The target was an SDR family NAD(P)-dependent oxidoreductase from Chloroflexota.

Target sequence: MQPTIIITGASRGLGAATARQLAQLGANLVLNARSERLLTALAHEINEQGGQALAVAGDVSQPAVCDALVAAALETFGGVDTLINNAAVLEPIASIAETDVRAWRRHIDINLIGPYLLTRAALPSLRERHGRVINVSSGAAVSVLAGWSAYCASKAALNQLSASVALEEPDVTSLAVRPGKVDTDMQAVLRQAGATGMASADHRRFVQHFEKGELLPPERPAAALAALALAAPHDWSGQFISWNDPQVQMLVQSRIKD

Starting nanobody (VHH), numbered sequentially: QVQLVESGGGSVQAGGSLRLSCAASGKGFSIIFPGWFRQAPGKEREGVAALDQLERDTYYADSVKGRFTVSLDNAKNTVYLQMNSLKPEDTALYYCAALVVELGSSGRSKVEEYWGQGTQVTVSA

Here is the predicted structure of the unmutated complex.
Amino acid sequence: MQPTIIITGASRGLGAATARQLAQLGANLVLNARSERLLTALAHEINEQGGQALAVAGDVSQPAVCDALVAAALETFGGVDTLINNAAVLEPIASIAETDVRAWRRHIDINLIGPYLLTRAALPSLRERHGRVINVSSGAAVSVLAGWSAYCASKAALNQLSASVALEEPDVTSLAVRPGKVDTDMQAVLRQAGATGMASADHRRFVQHFEKGELLPPERPAAALAALALAAPHDWSGQFISWNDPQVQMLVQSRIKD
Amino acid sequence: QVQLVESGGGSVQAGGSLRLSCAASGKGFSIIFPGWFRQAPGKEREGVAALDQLERDTYYADSVKGRFTVSLDNAKNTVYLQMNSLKPEDTALYYCAALVVELGSSGRSKVEEYWGQGTQVTVSA
Repeated sequence: MQPTIIITGASRGLGAATARQLAQLGANLVLNARSERLLTALAHEINEQGGQALAVAGDVSQPAVCDALVAAALETFGGVDTLINNAAVLEPIASIAETDVRAWRRHIDINLIGPYLLTRAALPSLRERHGRVINVSSGAAVSVLAGWSAYCASKAALNQLSASVALEEPDVTSLAVRPGKVDTDMQAVLRQAGATGMASADHRRFVQHFEKGELLPPERPAAALAALALAAPHDWSGQFISWNDPQVQMLVQSRIKD
Repeated sequence: QVQLVESGGGSVQAGGSLRLSCAASGKGFSIIFPGWFRQAPGKEREGVAALDQLERDTYYADSVKGRFTVSLDNAKNTVYLQMNSLKPEDTALYYCAALVVELGSSGRSKVEEYWGQGTQVTVSA
């Protein structure tokens, strides 16, 4: 039967790319994002193309939204096979001494508390189905950069949450994944900076170099997430794995072969 | 507010090596996406190598893969380009460029693009 997959942060960037690829592979999708308009448009696009997608807008930091996501999967598709925790924010970006405390707290609520709440809500169904939790993490989980304390902290904590789920839930496969360069809030920031740059043509060259075929296409991290969501082996549970790890890439190739 | 200054350019025989340096200076900033660009006479500027500091990935143009290495020393705020096995086709004016977060007061950070003035690399046959 077709797997049922919940994806947060699905309205743009990596989440949207992953949702589209999973729909093409026949998955039933429950899509979440804060922007109802963009999310509904994506669900409509997928359904127009013969897929099965539900849009459930809301803030994953709220327990009621997480309960509604799981309820939608249960009521419409009969259960949850995979949870992809992808919703995230980058802000606040400031030195620790200058951060807005409320913004820093809000960041943790979305990037860490949300995944915790949704995982907790989905675990009964995931257990029954020997399901998967795919936590979209970052290189920031294992490094630091001035001004990025909230993002580094939340992704490090997400890795530990993922490993804790793996330890406590032997019937569930739990992974933290480094997605590489993806269409994210970072890319939106880069595009915005280009519009304000000193030399527009030179600036467009700077950004476009990373989008041309000389660098890896942004949809490759989405293909890795889709393959992991459908087929990650249970013995990988508890790992922090990169999208471009050779074993992940082998998994991607095996799914497009036939 | 942030200034990028390149050094290390010069002339070298084909097969040789050069290391370019780009020192960033200023107050309260974080280099998030440093890179190197080059422009040969009569050609458009092209990207050569870049670092994504947040995701810890490196990117290279196909024409330089395996020969060039980009790196950043965060303590010195200095971006490097190690160029090995140089070819006459690598002759160009090389620019350091970066996307930088200027860390402002009260959470008023913004992303700005900075470019160096360029350093000439000439590779003779």

All structures and binding changes here were computed predictions, not measurements.

## Mutant 1: Y59→R/E113→I

The Y59→R/E113→I form was predicted to grip the target about as tightly as its parent, the best design so far, which was kept. In CDR2, arginine retained the tyrosine's contact with target L215 and exchanged K181 for L216. In CDR3, isoleucine gave up a hydrogen bond to target H203 and leaned on D202 and F206 instead. Gains and losses may have cancelled.

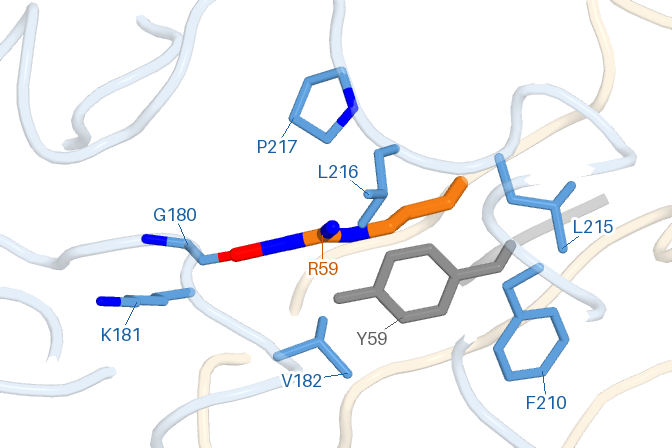
Y59→R near target K181, L215 and L216, with the old side chain gray, the new one orange and target residues blue. These views use one predicted model apiece and draw its polar contacts as dashes; some don't hold up in repeat predictions, and the text doesn't count them.

## Mutant 2: S106→K

Seemingly, S106→K raised the predicted affinity, and this mutant became the parent. The CDR3 serine had only grazed target E98, whereas the lysine hydrogen-bonded to it through its own backbone. A positive charge beside that glutamate may also have helped, though no salt bridge appeared. Binder S30 additionally settled against target L145.

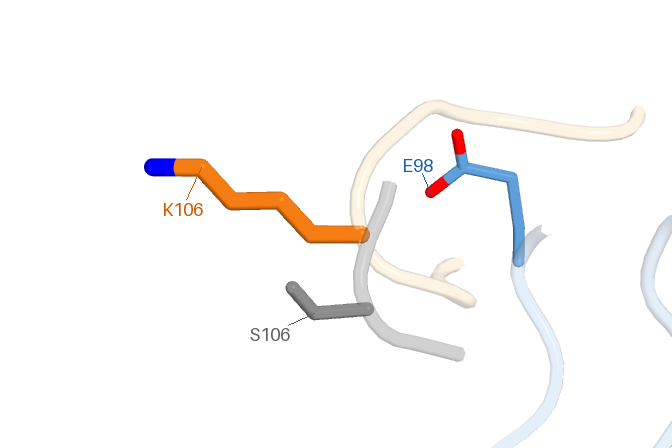
S106→K beside target E98.

## Mutant 3: F29→M/F33→P/E55→D

Predicted binding by F29→M/F33→P/E55→D trailed the parent's by far, and the swaps were dropped. The mutant could not be placed reliably on the target. In CDR1, F29 had been marginal, but F33 had rested on target V182 and F206. E55 in CDR2 had hydrogen-bonded to target S138, G139 and R178. Losing the aromatic ring or shortening the acid could each have been costly.

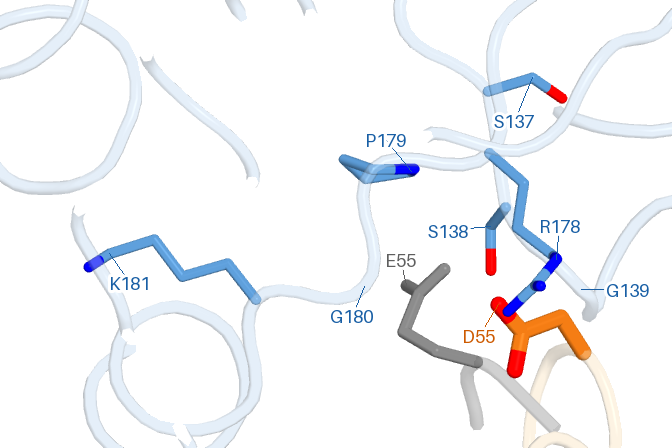
E55→D laid onto the parent's pose, near target S138, G139 and R178.

## Mutant 4: I32→L/S109→L

As for I32→L/S109→L, it was modelled as binding far more loosely, with no dependable docking, and the parent stayed. I32 in CDR1 had sat against target W148 and V189, while S109 in CDR3 had hydrogen-bonded to the backbone of target I93. A leucine side chain cannot make that bond, although the swaps' effects were not separated.

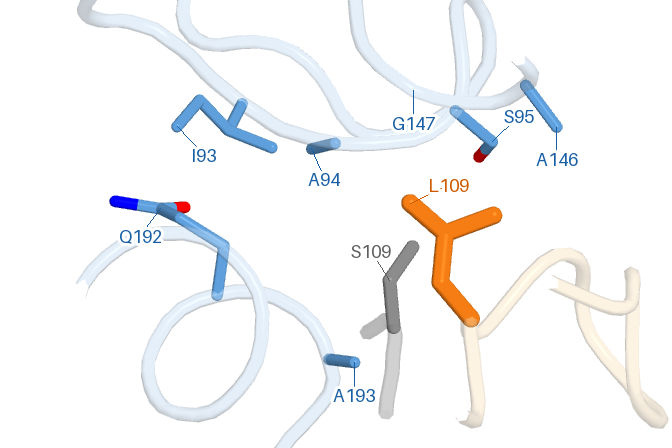
S109→L near target I93, A94 and S95.

## Mutant 5: E55→W/R56→Y

The E55→W/R56→Y form was predicted to hold the target far less tightly and was discarded. Its position on the target was uncertain. Bulky rings replaced both E55, with its hydrogen bonds around target S138 and G139, and R56, which had lain against target G139 and S143. This polar, close-fitting site plausibly could not accommodate them.

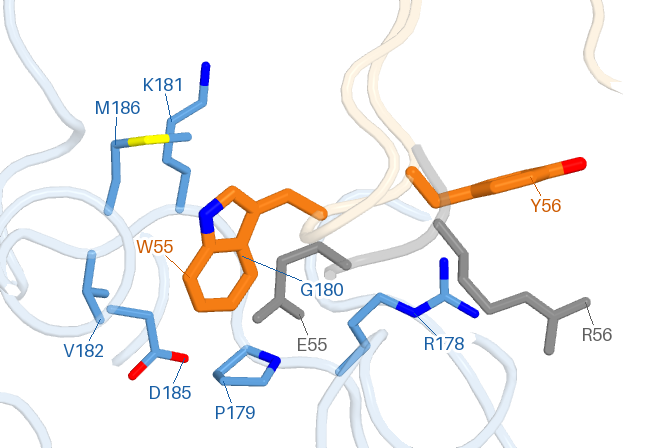
E55→W/R56→Y near target R178, G180, K181 and D185.

## Mutant 6: Q53→R/R56→G/D57→E

The computed affinity of Q53→R/R56→G/D57→E was lower than the parent's, so it was not kept. In CDR2, R53 still touched target L145, and E57 preserved the aspartate's salt bridge to target R178 and hydrogen bond to W243. Glycine, however, lost the arginine's contacts with target G139 and S143, making it the likeliest cause. Binder S30 also left target L145.

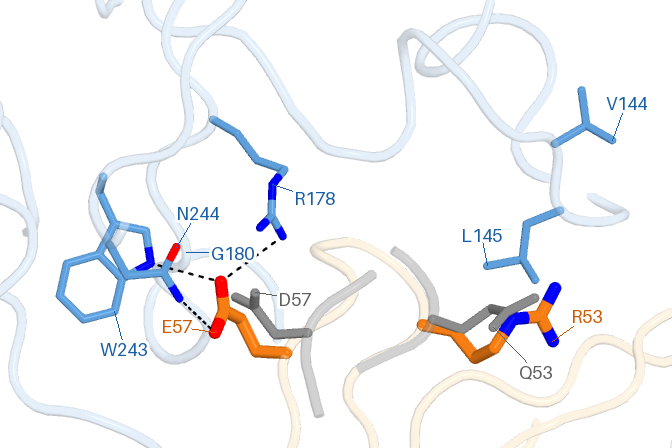
D57→E and Q53→R near target L145, R178 and W243.

## Mutant 7: R56→S/G107→S

Modelled binding by R56→S/G107→S fell short of the parent's, and the parent stood. S56 only brushed target S143, where arginine had fitted against both it and G139. In CDR3, S107 lost the glycine's light contacts with target I93, A94, E98 and Q192, and neighboring K106 lost its bond to E98. Either loop could have accounted for the decline.

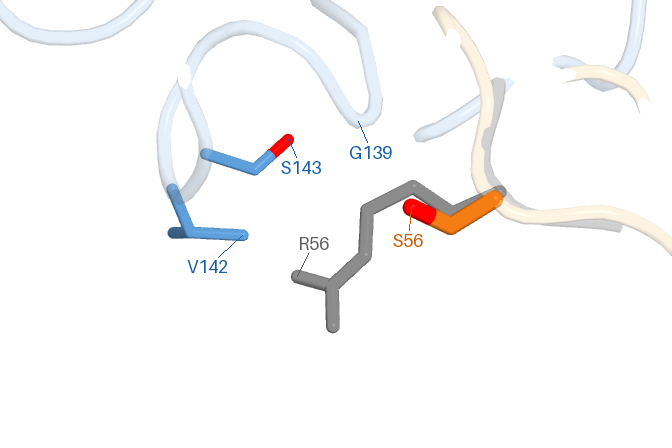
R56→S beside target G139, V142 and S143.

## Mutant 8: L54→P/Y59→R

With L54→P/Y59→R, the binder was predicted to attach far more loosely, and the pair was set aside. No convincing complex emerged. L54 in CDR2 had nestled against target W148 and D185 while its backbone hydrogen-bonded to S138 and A140. Proline lacks a backbone NH and restricts loop shape, so it was the stronger suspect, especially as Y59→R had been tolerated in mutant 1.

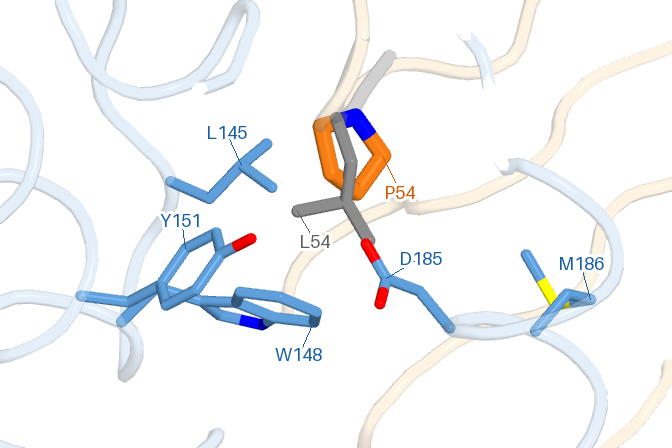
L54→P near target W148, Y151 and D185.

## Mutant 9: I32→L/G107→D

The I32→L/G107→D form had a weaker predicted grip and went no further. L32 kept target V189 but lost W148. D107 only skimmed target Q192, and binder K106 again lost its bond to target E98. That happened with both replacements of G107, suggesting that glycine let this CDR3 stretch approach the target. Binder D62 also came near the like-charged target E214.

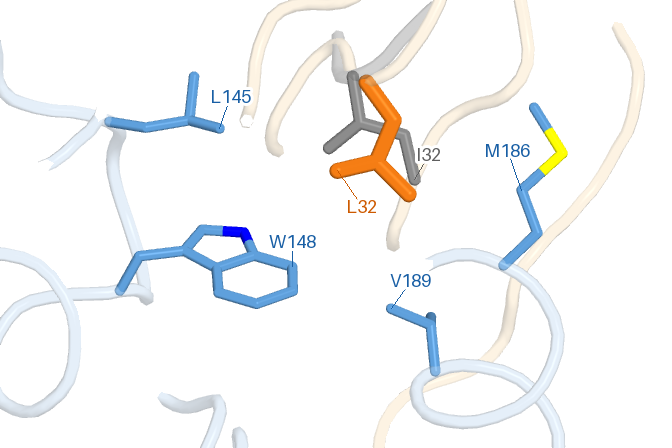
I32→L near target W148, M186 and V189.

## Mutant 10: I32→V/Y59→F/E112→D

I32→V/Y59→F/E112→D appeared, by prediction, to have higher affinity and became the parent. V32 released target V189 but, unlike leucine, kept W148. F59 added target V182 and L216 to the tyrosine's L215, a greasy patch that plausibly suited a ring without a hydroxyl. In CDR3, D112 grazed target M198, where glutamate had made no lasting contact. In the framework, G47 gained a backbone hydrogen bond to target E214 and W115 met target R205. No swap could be credited alone.

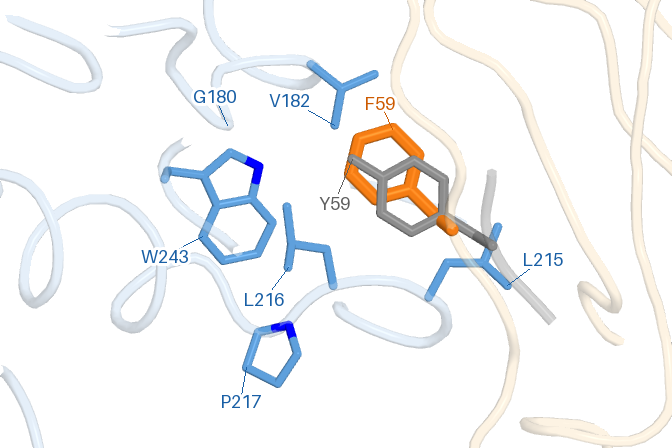
Y59→F near target V182, L215 and L216.

## Mutant 11: D57→S

Predicted binding by D57→S lagged behind the parent's, so aspartate stayed. It had formed a salt bridge with target R178 and hydrogen bonds with W243 and N244, whereas serine managed only a hydrogen bond to R178. Binder E55 also shifted, losing its salt bridge to target K181. This single swap suggested that the negative charge mattered.

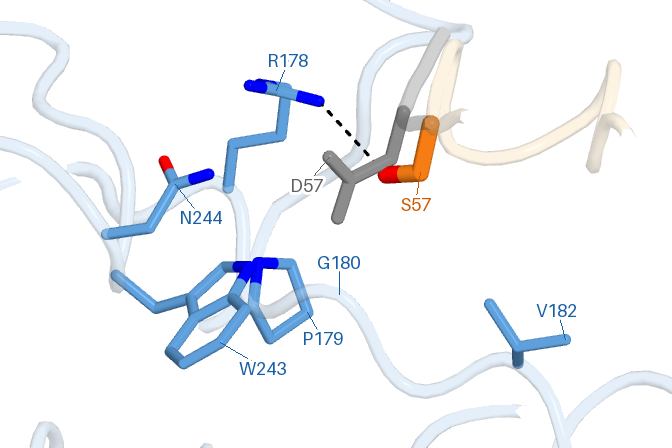
D57→S near target R178, W243 and N244.

## Mutant 12: R56→W

For R56→W, the prediction was looser binding, and the parent was retained. Tryptophan kept a backbone hydrogen bond to target R178 and added a hydrogen bond to S143, but lost contact with G139. Binder W115 also left target R205. The contacts did not clearly explain the drop; arginine's charge or flexibility may have been missed.

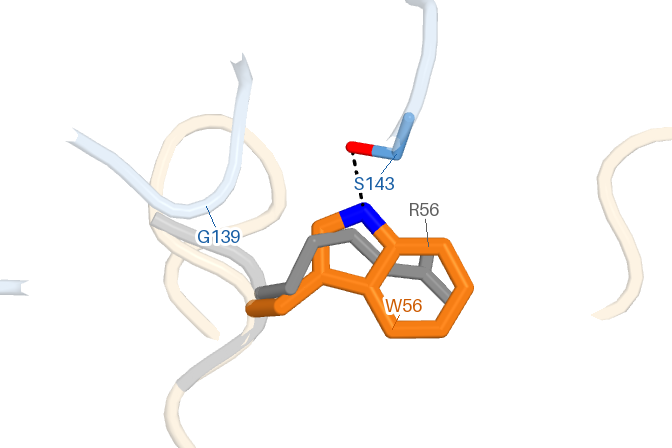
R56→W beside target G139 and S143.

## Mutant 13: S30→G/L54→Y

The S30→G/L54→Y form was computed to grip far less tightly, without a trustworthy binding arrangement, and was abandoned. Glycine removed the CDR1 hydroxyl at a position that had hydrogen-bonded to target W148 and the A146 backbone. Tyrosine may have been too large for the space L54 had filled among target W148, Y151 and D185.

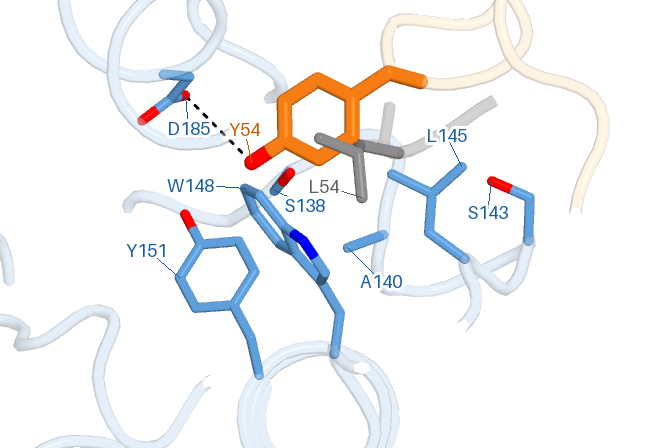
L54→Y near target W148, Y151 and D185.

## Mutant 14: R56→K/S105→P

Predicted affinity seemingly rose with R56→K/S105→P, which became the parent. K56 touched target G139, S143 and R178 only lightly, less than arginine had, and P105 in CDR3 grazed target E98 just as serine had. The contacts therefore did not explain the gain. Proline may have steadied the loop, and lysine, unlike the other replacements at 56, preserved the positive charge.

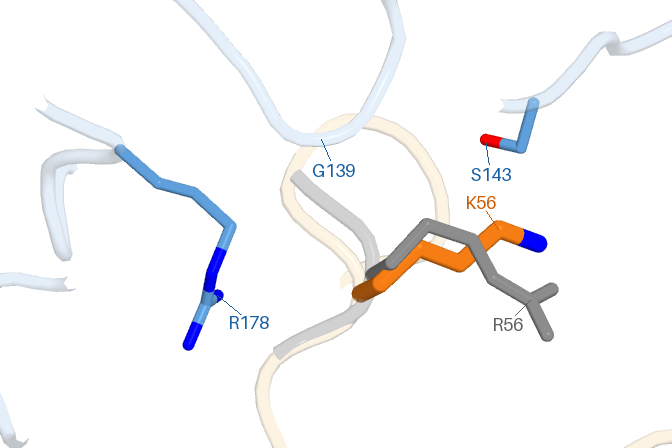
R56→K near target G139, S143 and R178.

## Mutant 15: S30→R/D52→F

Binding by S30→R/D52→F was predicted to fall far below the parent's, and neither swap was kept. The mutant had no reliable placement. S30 had touched target L145 and hydrogen-bonded to the A146 backbone, while D52 in CDR2 had lain against target V182, near D185. Phenylalanine removed that pairing of like charges, but either larger side chain may have crowded the interface.

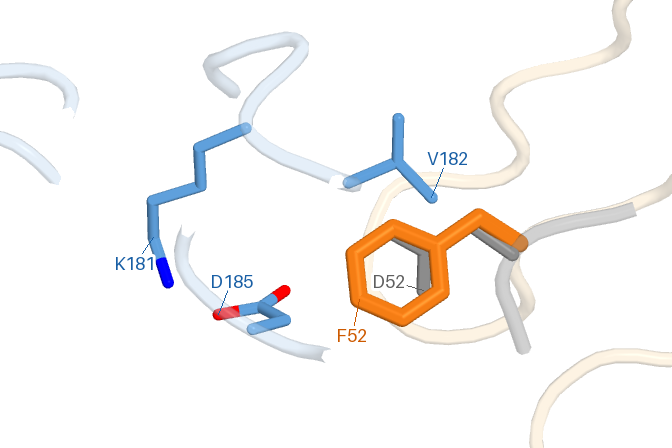
D52→F laid onto the parent's pose, near target K181, V182 and D185.

## What the predictions favored

The best design was mutant 14, carrying I32→V/R56→K/Y59→F/S105→P/S106→K/E112→D. It had a confidently modelled interface and was predicted to bind far better than the starting nanobody.

Final sequence: QVQLVESGGGSVQAGGSLRLSCAASGKGFSIVFPGWFRQAPGKEREGVAALDQLEKDTFYADSVKGRFTVSLDNAKNTVYLQMNSLKPEDTALYYCAALVVELGPKGRSKVDEYWGQGTQVTVSA

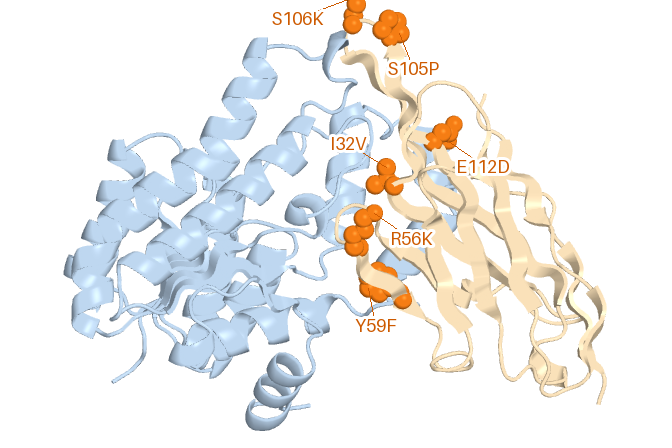
The whole final complex, with the target pale blue, the binder pale orange and side chains that differ from the start as orange spheres.

The predictions favored a CDR2 anchor: leucine at 54 against target W148, with backbone bonds to S138 and A140; glutamate at 55 bonding to target S138, G139 and K181; and an acid at 57 facing target R178. A flexible, positive side chain fared best at 56.

Around it, they favored hydrophobic contacts: binder V32 on target W148, F59 on V182, L215 and L216, and F33, F37 and W115 around F206. Binder S30 and S109 supplied small polar groups for the target's backbone. In CDR3, K106 and G107 bonded to target E98 through their backbones, and D112 paired with target R204.

The predictions argued against removing the charge at binder position 57 or putting tryptophan at 56. With less certainty, since the swaps came in combination, they also disfavored leucine at 32, proline at 33 or 54, bulky groups at 52, 54, 55 or 109, and replacing S30 or G107.